Target, a bacterial YCII-related domain-containing protein: MKTYVMAFLKRGPNRSQDSITAANLQRSHLDNITKLAQMGKLVVAGPFLDTGDLRGIYIFDVATIEQAKKLTETDLAIQQGTLVMELKLWYGSAALLKTNEIHKKIAKVEI

Starting binder, a nanobody: QVQLVESGGGLVRTGGSLRLSCAASGSTSGFFNMKWYRQAPGLQREWIATIYLGGVTKYASSVEGRFTGSRENEETVYLYLNNLEPEDTAVYYCEVLDSDSLEYYWGQGTQVTVSS

Predicted complex (target, then binder):
């Protein structure tokens, strides 16, 4: 068991897409997720499949909310305000530290 | 020990163009967003652009349409300055978030001087 930070990804208020296309925003968002996972900072990421305002969760391997905030600010979707994150300290299995390693071994499609 | 080196500044006439470069080094896991700021004499430092992973760039309204950012890789970005005016005279800095330390680092800056 260890401390993580869970992020609840929610639909944000900003719908300004005139300067950055939705496709470019999505590409930037996915590239950011990939980098965070490669660094070992993002151990779980997954979208919810419904159409509600809660879009997904992350679990960060960081010690504090402040560290998690720095990581969220690297995401263009957060900076644009099209997504917002609610961050909570979360106590969970230390086995999550191995998730990215195991995923590479069993995944059929590389993202 | 993360280091940033800005380059490409110089003296140019009104209407001219320059290309600035920022090269970051000293990270094991690499860098996130690279940002451009400028500071004119007697003024506060002004954000002008953020270059995200993959090269998507967000601009301050003061420079949008005239300045273009691009990203060669995680460690190197460029800022193309077009249609320069005397009010663009400033020291231009880049800033990066290091993924290992989760700390921001700044370079020493590169001087851009636009003469009439």
């Amino acid at each position: 068991m260890k401390t993580y930070v869970m992020a609840f990804l929610k639909r944000g208020p900003n719908r300004s897409q005139d300067s950055i296309t939705a496709a470019n925003l999505q590409r930037s968002h996915l590239d950011n997720i990939t980098k965070l996972a490669q660094m070992g900072k993002l151990v779980v990421a997954g979208p919810f499949l419904d159409t509600g305002d809660l879009r997904g969760i992350y679990i960060f391997d960081v010690a504090t909310i402040e560290q998690a905030k720095k990581l969220t600010e690297t995401d263009l979707a957060i900076q644009q305000g099209t997504l917002v994150m609610e961050l909570k300290l979360w106590y969970g299995s230390a086995a999550l530290l191995k998730t990215n390693e195991i995923h590479k071994k069993i995944a059929k499609v590389e993202i | 020990q993360v280091q940033l080196v800005e380059s490409g500044g110089g003296l140019v006439r009104t209407g001219g163009s320059l290309r600035l470069s920022c090269a970051a080094s000293g990270s094991t896991s690499g860098f996130f967003n690279m940002k451009w700021y400028r500071q004119a004499p007697g003024l506060q430092r002004e954000w002008i652009a953020t270059i995200y992973l993959g090269g998507v760039t967000k601009y301050a309204s003061s420079v949008e349409g005239r300045f273009t950012g691009s990203r060669e890789n995680e460690e190197t970005v460029y800022l193309y300055l077009n249609n320069l005016e005397p009010e663009d005279t400033a020291v231009y800095y880049c800033e990066v978030l290091d993924s290992d330390s989760l700390e921001y680092y700044w370079g020493q800056g590169t001087q851009v001087t636009v003469s009439s």

The site is mostly helical, with one face running through target residues N24 to M39 and another through Q67 to Q80, plus loop residues such as K41. The nanobody meets it mainly through its three binding loops, CDR1, CDR2 and CDR3. Numbering is sequential along each chain, not by an antibody scheme. All structures and outcomes here are computed, and none is measured in an experiment.

Every edit is to the binder, and each variant is compared with the incumbent, the best design so far.

## Variant 1

Problem: What follows from K to L at position 58 in CDR2 and S to H at position 99 in CDR3?

Solution: A large predicted loss. Binder K58 grazes target Q79 and Q80, while S99 rests against target M39. The variant has no reliable pose, so we cannot say which edit is responsible. The starting design stays.

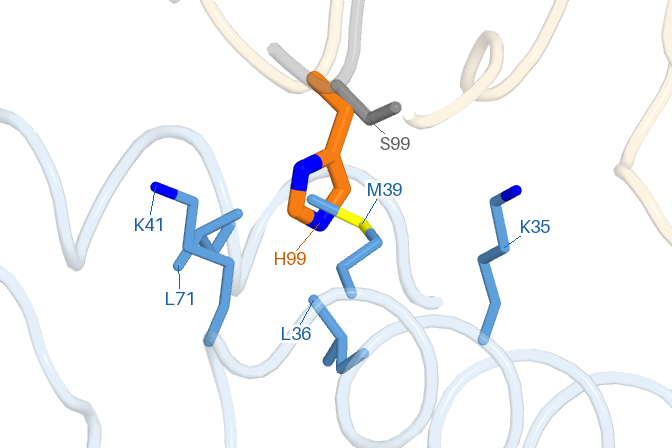
S to H at position 99, overlaid on the earlier pose near target M39 and K41, with the old side chain gray, the new one orange and target residues blue. Throughout, dashed lines are the polar contacts of just the one model drawn; the description keeps to bonds found in a majority of the models.

## Variant 2

Problem: Within CDR1, what do S to N at position 29 and N to S at position 33 do?

Solution: The prediction is essentially unchanged. Position 29 gives up its backbone hydrogen bond to target K35, and the shorter S33 loses the bond to target T74's backbone. These bonds appear dispensable here, but the edits earn no place.

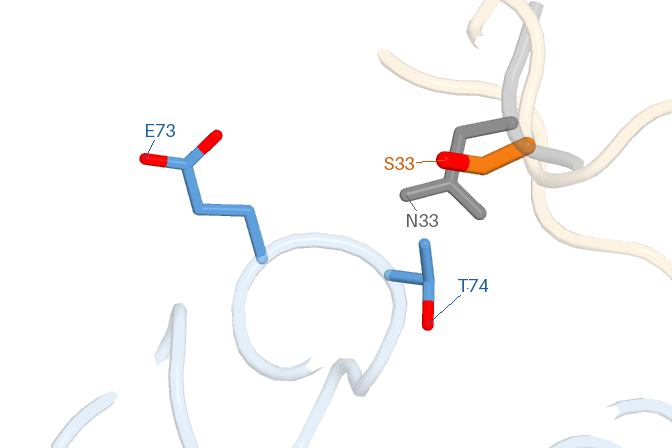
N to S at position 33, beside target E73 and T74.

## Variant 3

Problem: How does the binder fare with F to M at position 32 in CDR1 and S to F at position 99?

Solution: The predicted gain is large. Binder M32 keeps target K35, L36 and M39, adds N32, and releases L71 and T74. Where serine reached only target M39, F99 also covers L36, K41 and L71, with a backbone hydrogen bond to K41. A flexible methionine and an aromatic ring plausibly share this greasy patch well, outweighing a lost salt bridge from binder E103 to target K70. Both edits enter the incumbent.

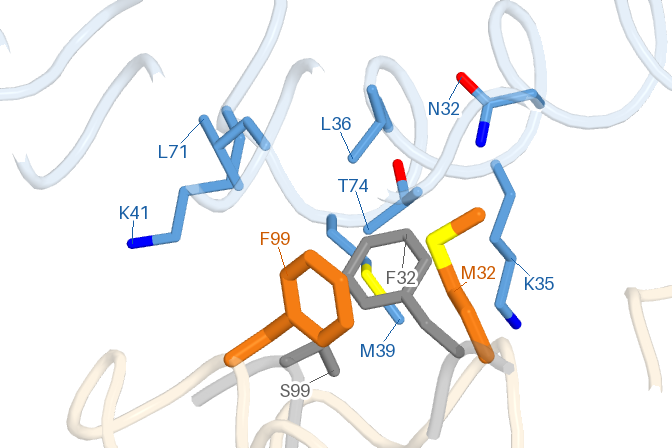
F to M at position 32 and S to F at position 99, among target L36, M39, K41 and L71.

## Variant 4

Problem: What about Y to R at position 52 and T to S at position 57, both in CDR2?

Solution: This brings a large predicted loss. Binder Y52 lies against target L76, and T57 only brushes target I20. A charge beside leucine may be unwelcome, but no dependable pose emerges to support that idea.

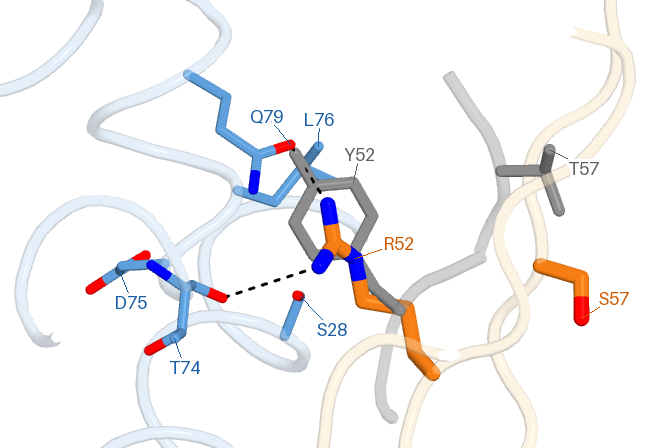
Y to R at position 52 and T to S at position 57, with target T74, L76 and Q79.

## Variant 5

Problem: Suppose we make S to R at position 29 and N to G at position 33?

Solution: The result is a large predicted loss. Serine skims target M39, whereas R29 brings positive charge close to target K41. Glycine drops the hydrogen bond and packing at target T74, and binder M32 leaves M39. Repulsion and a looser loop could both contribute, although the E103 salt bridge returns.

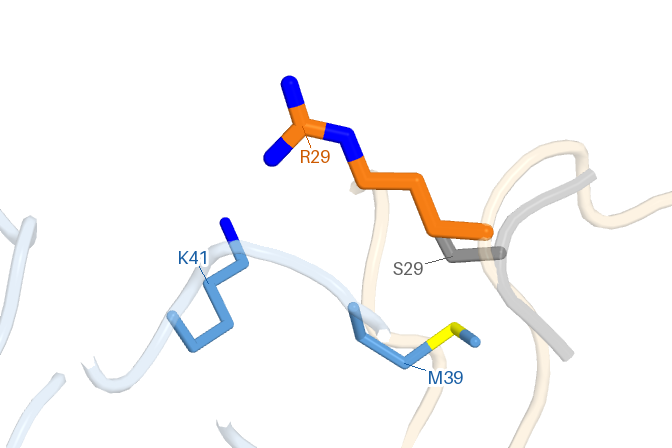
S to R at position 29, near target M39 and K41.

## Variant 6

Problem: What comes of Y to H at position 52 with L to A at position 97 in CDR3?

Solution: Predicted binding suffers a large loss. Binder Y52 and L97 cover target L76 and K70, respectively, and both replacements offer less nonpolar surface. That may matter, though the variant's placement is too uncertain to interpret.

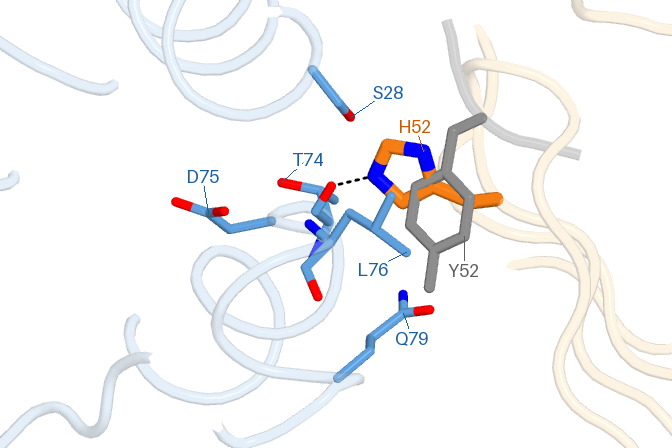
Y to H at position 52, near target T74, L76 and Q79.

## Variant 7

Problem: How do L to D at position 53 in CDR2 and Y to V at position 104 in CDR3 compare with the incumbent?

Solution: They give a large predicted loss. Binder D53 touches target K35 as leucine does, but forms no salt bridge and may be repelled by nearby target D31. V104 lacks the tyrosine's steady contact with target K70. Either change could be costly.

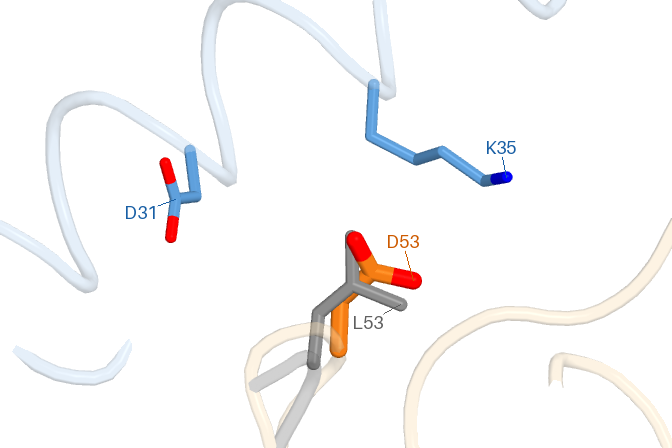
L to D at position 53, with target D31 and K35.

## Variant 8

Problem: What happens with M to Q at position 32 and N to S at position 33?

Solution: A large loss is predicted. Binder Q32 hydrogen-bonds to target N32 but abandons L36 and M39, while S33 loses its bond to target T74. Because S33 was tolerated in variant 2, suspicion falls on the polar glutamine, though the backgrounds differ.

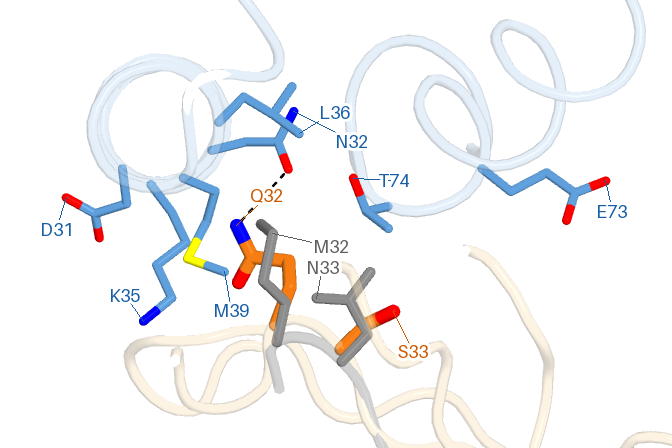
M to Q at position 32 and N to S at position 33, with target N32, L36, M39 and T74.

## Variant 9

Problem: What is the effect of S to E at position 29 and Y to L at position 104?

Solution: We get a predicted loss. Binder E29 improves on serine's faint contact, resting on target M39 and bonding through its backbone to K35. However, L104 has no steady partner, and binder L97 also leaves target K70. Uncovering that lysine may outweigh the new contacts.

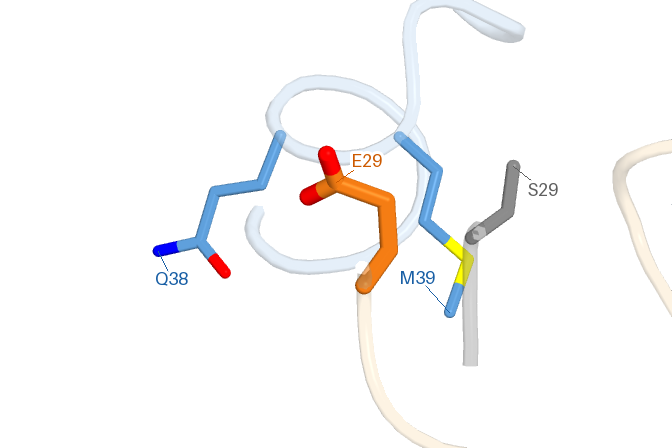
S to E at position 29, beside target Q38 and M39.

## Variant 10

Problem: Where do Y to F at position 52 and L to I at position 53 take us?

Solution: To a predicted gain. Without the hydroxyl, binder F52 extends from target L76 to T74 and Q79, perhaps because a nonpolar ring settles closer. Position 53 shifts from target K35 to D31. Binder V56 picks up target S28, K58 meets target I20, and the E103 salt bridge re-forms. Credit belongs to the pair, and both are carried forward.

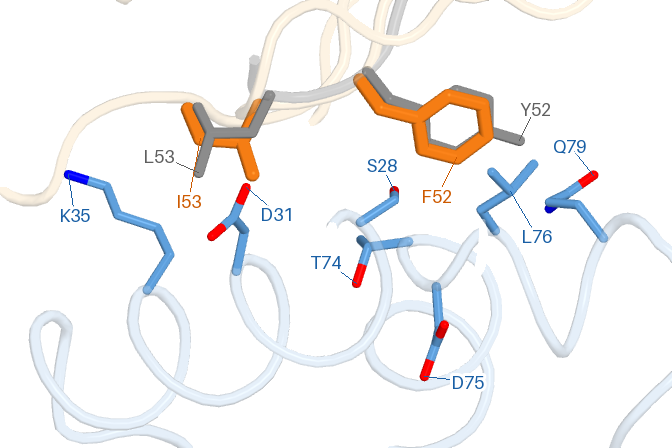
Y to F at position 52 and L to I at position 53, with target D31, K35, T74, L76 and Q79.

## Variant 11

Problem: What if we make M to F at position 32 and F to Y at position 52, restoring the starting residues?

Solution: The predicted loss is large. Binder F32 trades target M39 for T74, and Y52 retreats to target L76 alone. Poorer packing at either position could explain it.

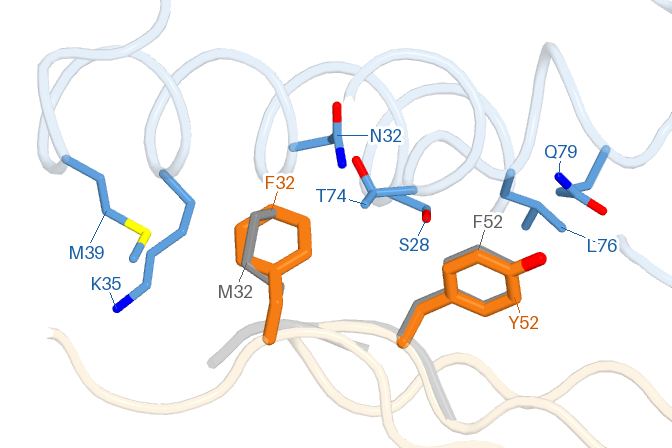
M to F at position 32 and F to Y at position 52, with target M39, T74, L76 and Q79.

## Variant 12

Problem: What results from M to Y at position 32 and E to K at position 103 in CDR3?

Solution: These produce a large predicted loss. Binder Y32 holds none of methionine's contacts steadily, and the charge reversal removes the salt bridge to target K70. Binder I53 also leaves target D31, and F99 leaves K41, suggesting a wider disturbance.

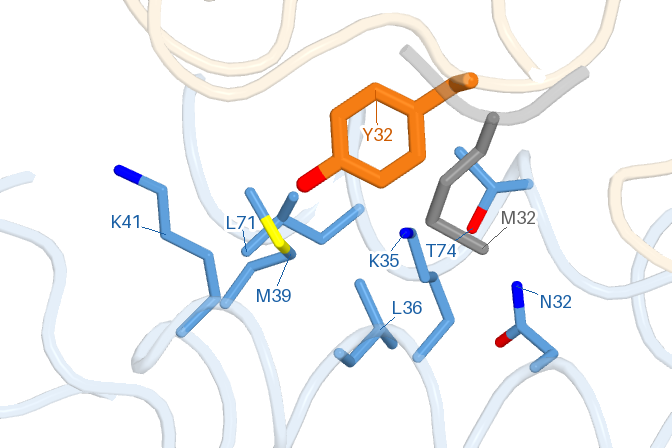
M to Y at position 32, near target N32, K35, L36 and M39.

## Variant 13

Problem: How does the design respond to G to A at position 30 in CDR1 and T to N at position 57?

Solution: With a large predicted loss. Position 30 grazes target M39 either way, and position 57 loses only a faint touch on target I20. Elsewhere, binder K58 loses target I20 and its bond to Q80, while other contacts appear. The contacts do not readily explain the size of the loss.

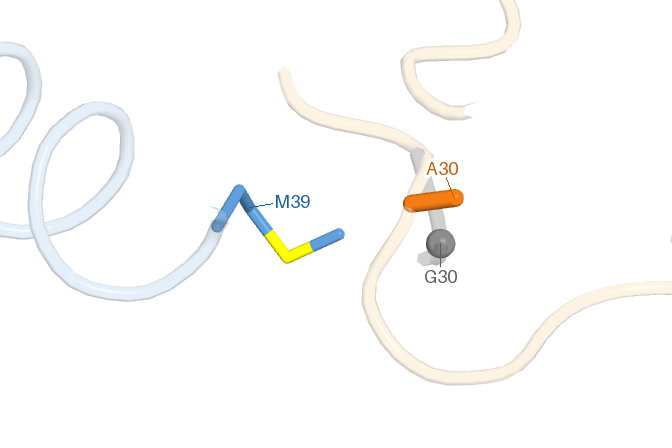
G to A at position 30, beside target M39.

## Variant 14

Problem: What do G to S at position 54 in CDR2 and L to F at position 102 in CDR3 bring?

Solution: A gain is predicted. Glycine hardly reaches target D31, but S54 nestles against D31 and S28, hydrogen-bonding to S28 and, through its backbone, to R27. Binder F102 retains target Q67 and the backbone bond to K70, and now also lies against that lysine. A small hydroxyl plausibly suits the polar helix, and a ring the lysine's hydrocarbon stem. Binder K58 sheds some contacts, but both edits join the incumbent.

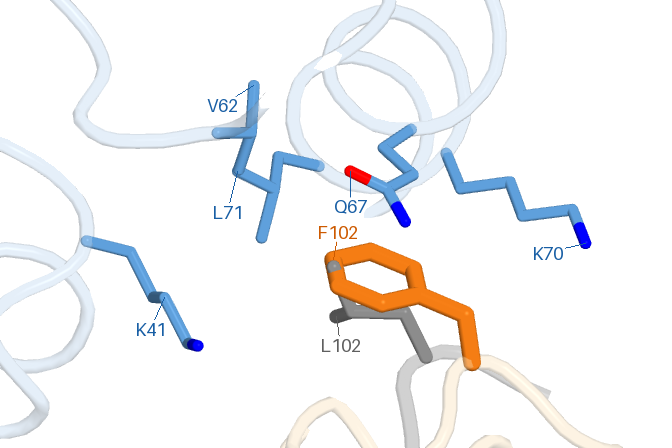
L to F at position 102, with target Q67, K70 and L71.

## Variant 15

Problem: What follows from F to Y at position 52 and K to E at position 58?

Solution: The pair incurs a large predicted loss. In the incumbent, F52 spans target T74, D75, L76 and Q79, and K58 bonds to Q79's backbone. Glutamate cannot donate that hydrogen bond, but without a trustworthy pose the cause remains open.

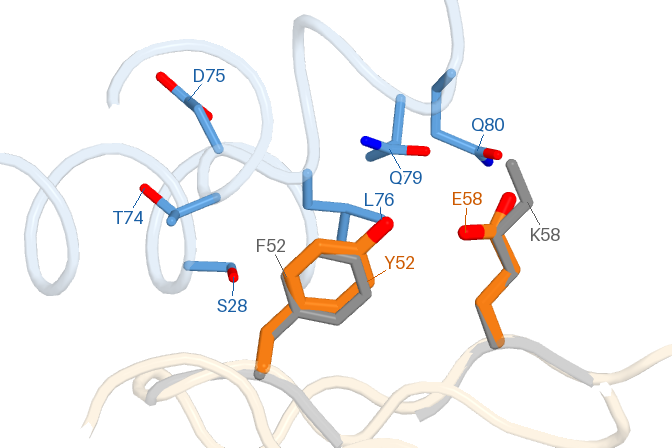
F to Y at position 52 and K to E at position 58, overlaid on the earlier pose near target L76, Q79 and Q80.

## Variant 16

Problem: How do M to Y at position 32 and F to M at position 102 perform?

Solution: They lead to a large predicted loss. Like glutamine earlier, binder Y32 bonds to target N32 while giving up L36 and M39. M102 keeps its backbone bond but shifts its packing from target K70 to L71. Binder I53 and S54 also leave target D31. The new hydrogen bond seems poor compensation.

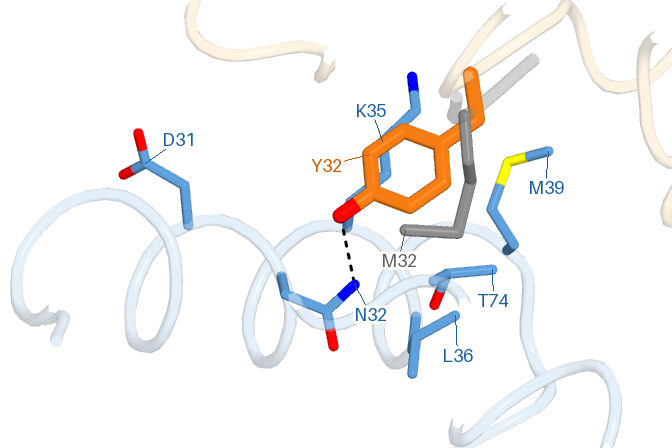
M to Y at position 32, with target N32, L36, M39 and T74.

## Variant 17

Problem: On the present incumbent, what do M to F at position 32 and F to Y at position 52 do?

Solution: The outcome is a large predicted loss. Binder F32 keeps all of methionine's partners, and Y52 loses only target D75. The bonds from binder S54 to target R27 and from K58 to target Q79 disappear, however. A shifted CDR2 may be involved, since the edited residues' own contacts explain little.

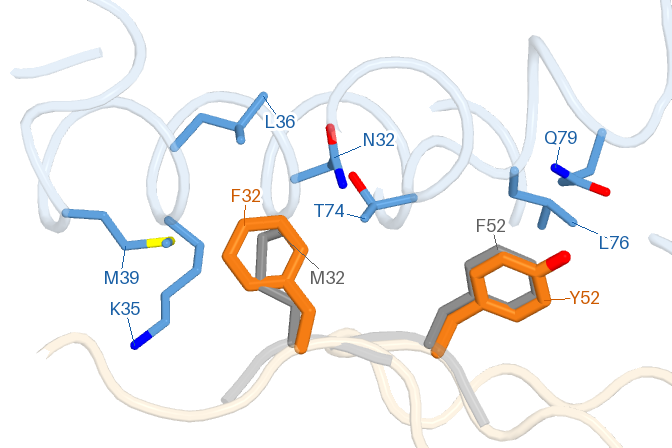
M to F at position 32 and F to Y at position 52, with target L36, M39, T74 and L76.

## Variant 18

Problem: What happens with M to Q at position 32 and L to D at position 97?

Solution: A large predicted loss follows. Polar groups replace nonpolar ones facing target L36, M39 and K70. Aspartate might seem a natural partner for lysine, but no convincing pose forms, and the edits cannot be judged separately.

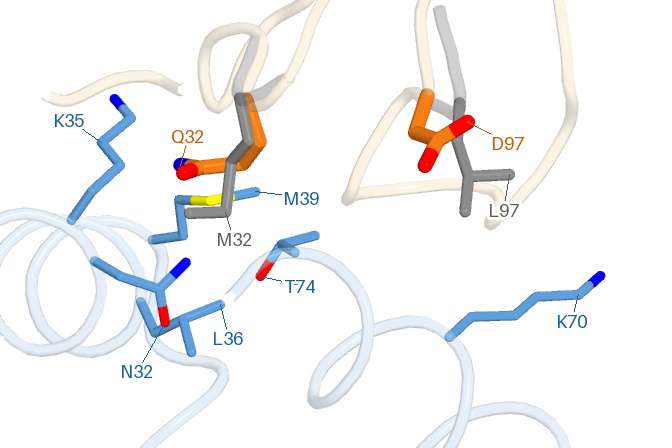
M to Q at position 32 and L to D at position 97, overlaid on the earlier pose near target L36, M39 and K70.

## What the target wants

The best design is variant 14, a large predicted gain over the start, with a confidently modelled interface.

Final sequence: QVQLVESGGGLVRTGGSLRLSCAASGSTSGFMNMKWYRQAPGLQREWIATIFISGVTKYASSVEGRFTGSRENEETVYLYLNNLEPEDTAVYYCEVLDFDSFEYYWGQGTQVTVSS

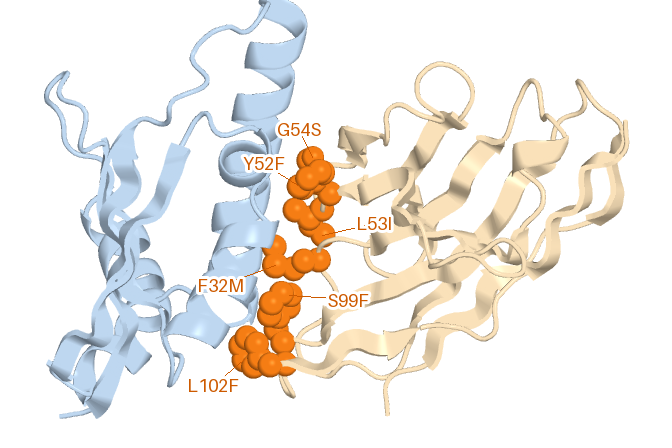
The final complex, with the target pale blue, the binder pale orange and side chains that differ from the start as orange spheres.

The predictions favor nonpolar cover for the patch around target L36, M39, L71 and T74, supplied by binder M32 and F99. In CDR2 they favor F52 against target L76, I53 beside D31 and K35, and a small hydrogen-bonding S54 at R27 and S28. In CDR3, L97 and F102 lie along target K70, whose salt bridge to binder E103 appears optional. Polar support comes from binder S29 and framework E74 at target K35, N33 at target T74, and K58 at target Q79.

Because edits come in pairs, individual preferences remain inferences. The predictions argue against replacing binder M32 with a polar or aromatic residue, adding polarity at position 52, removing K58, or shrinking L97 or Y104. They also discourage positive charge near target K41, and trading nonpolar packing for an extra hydrogen bond.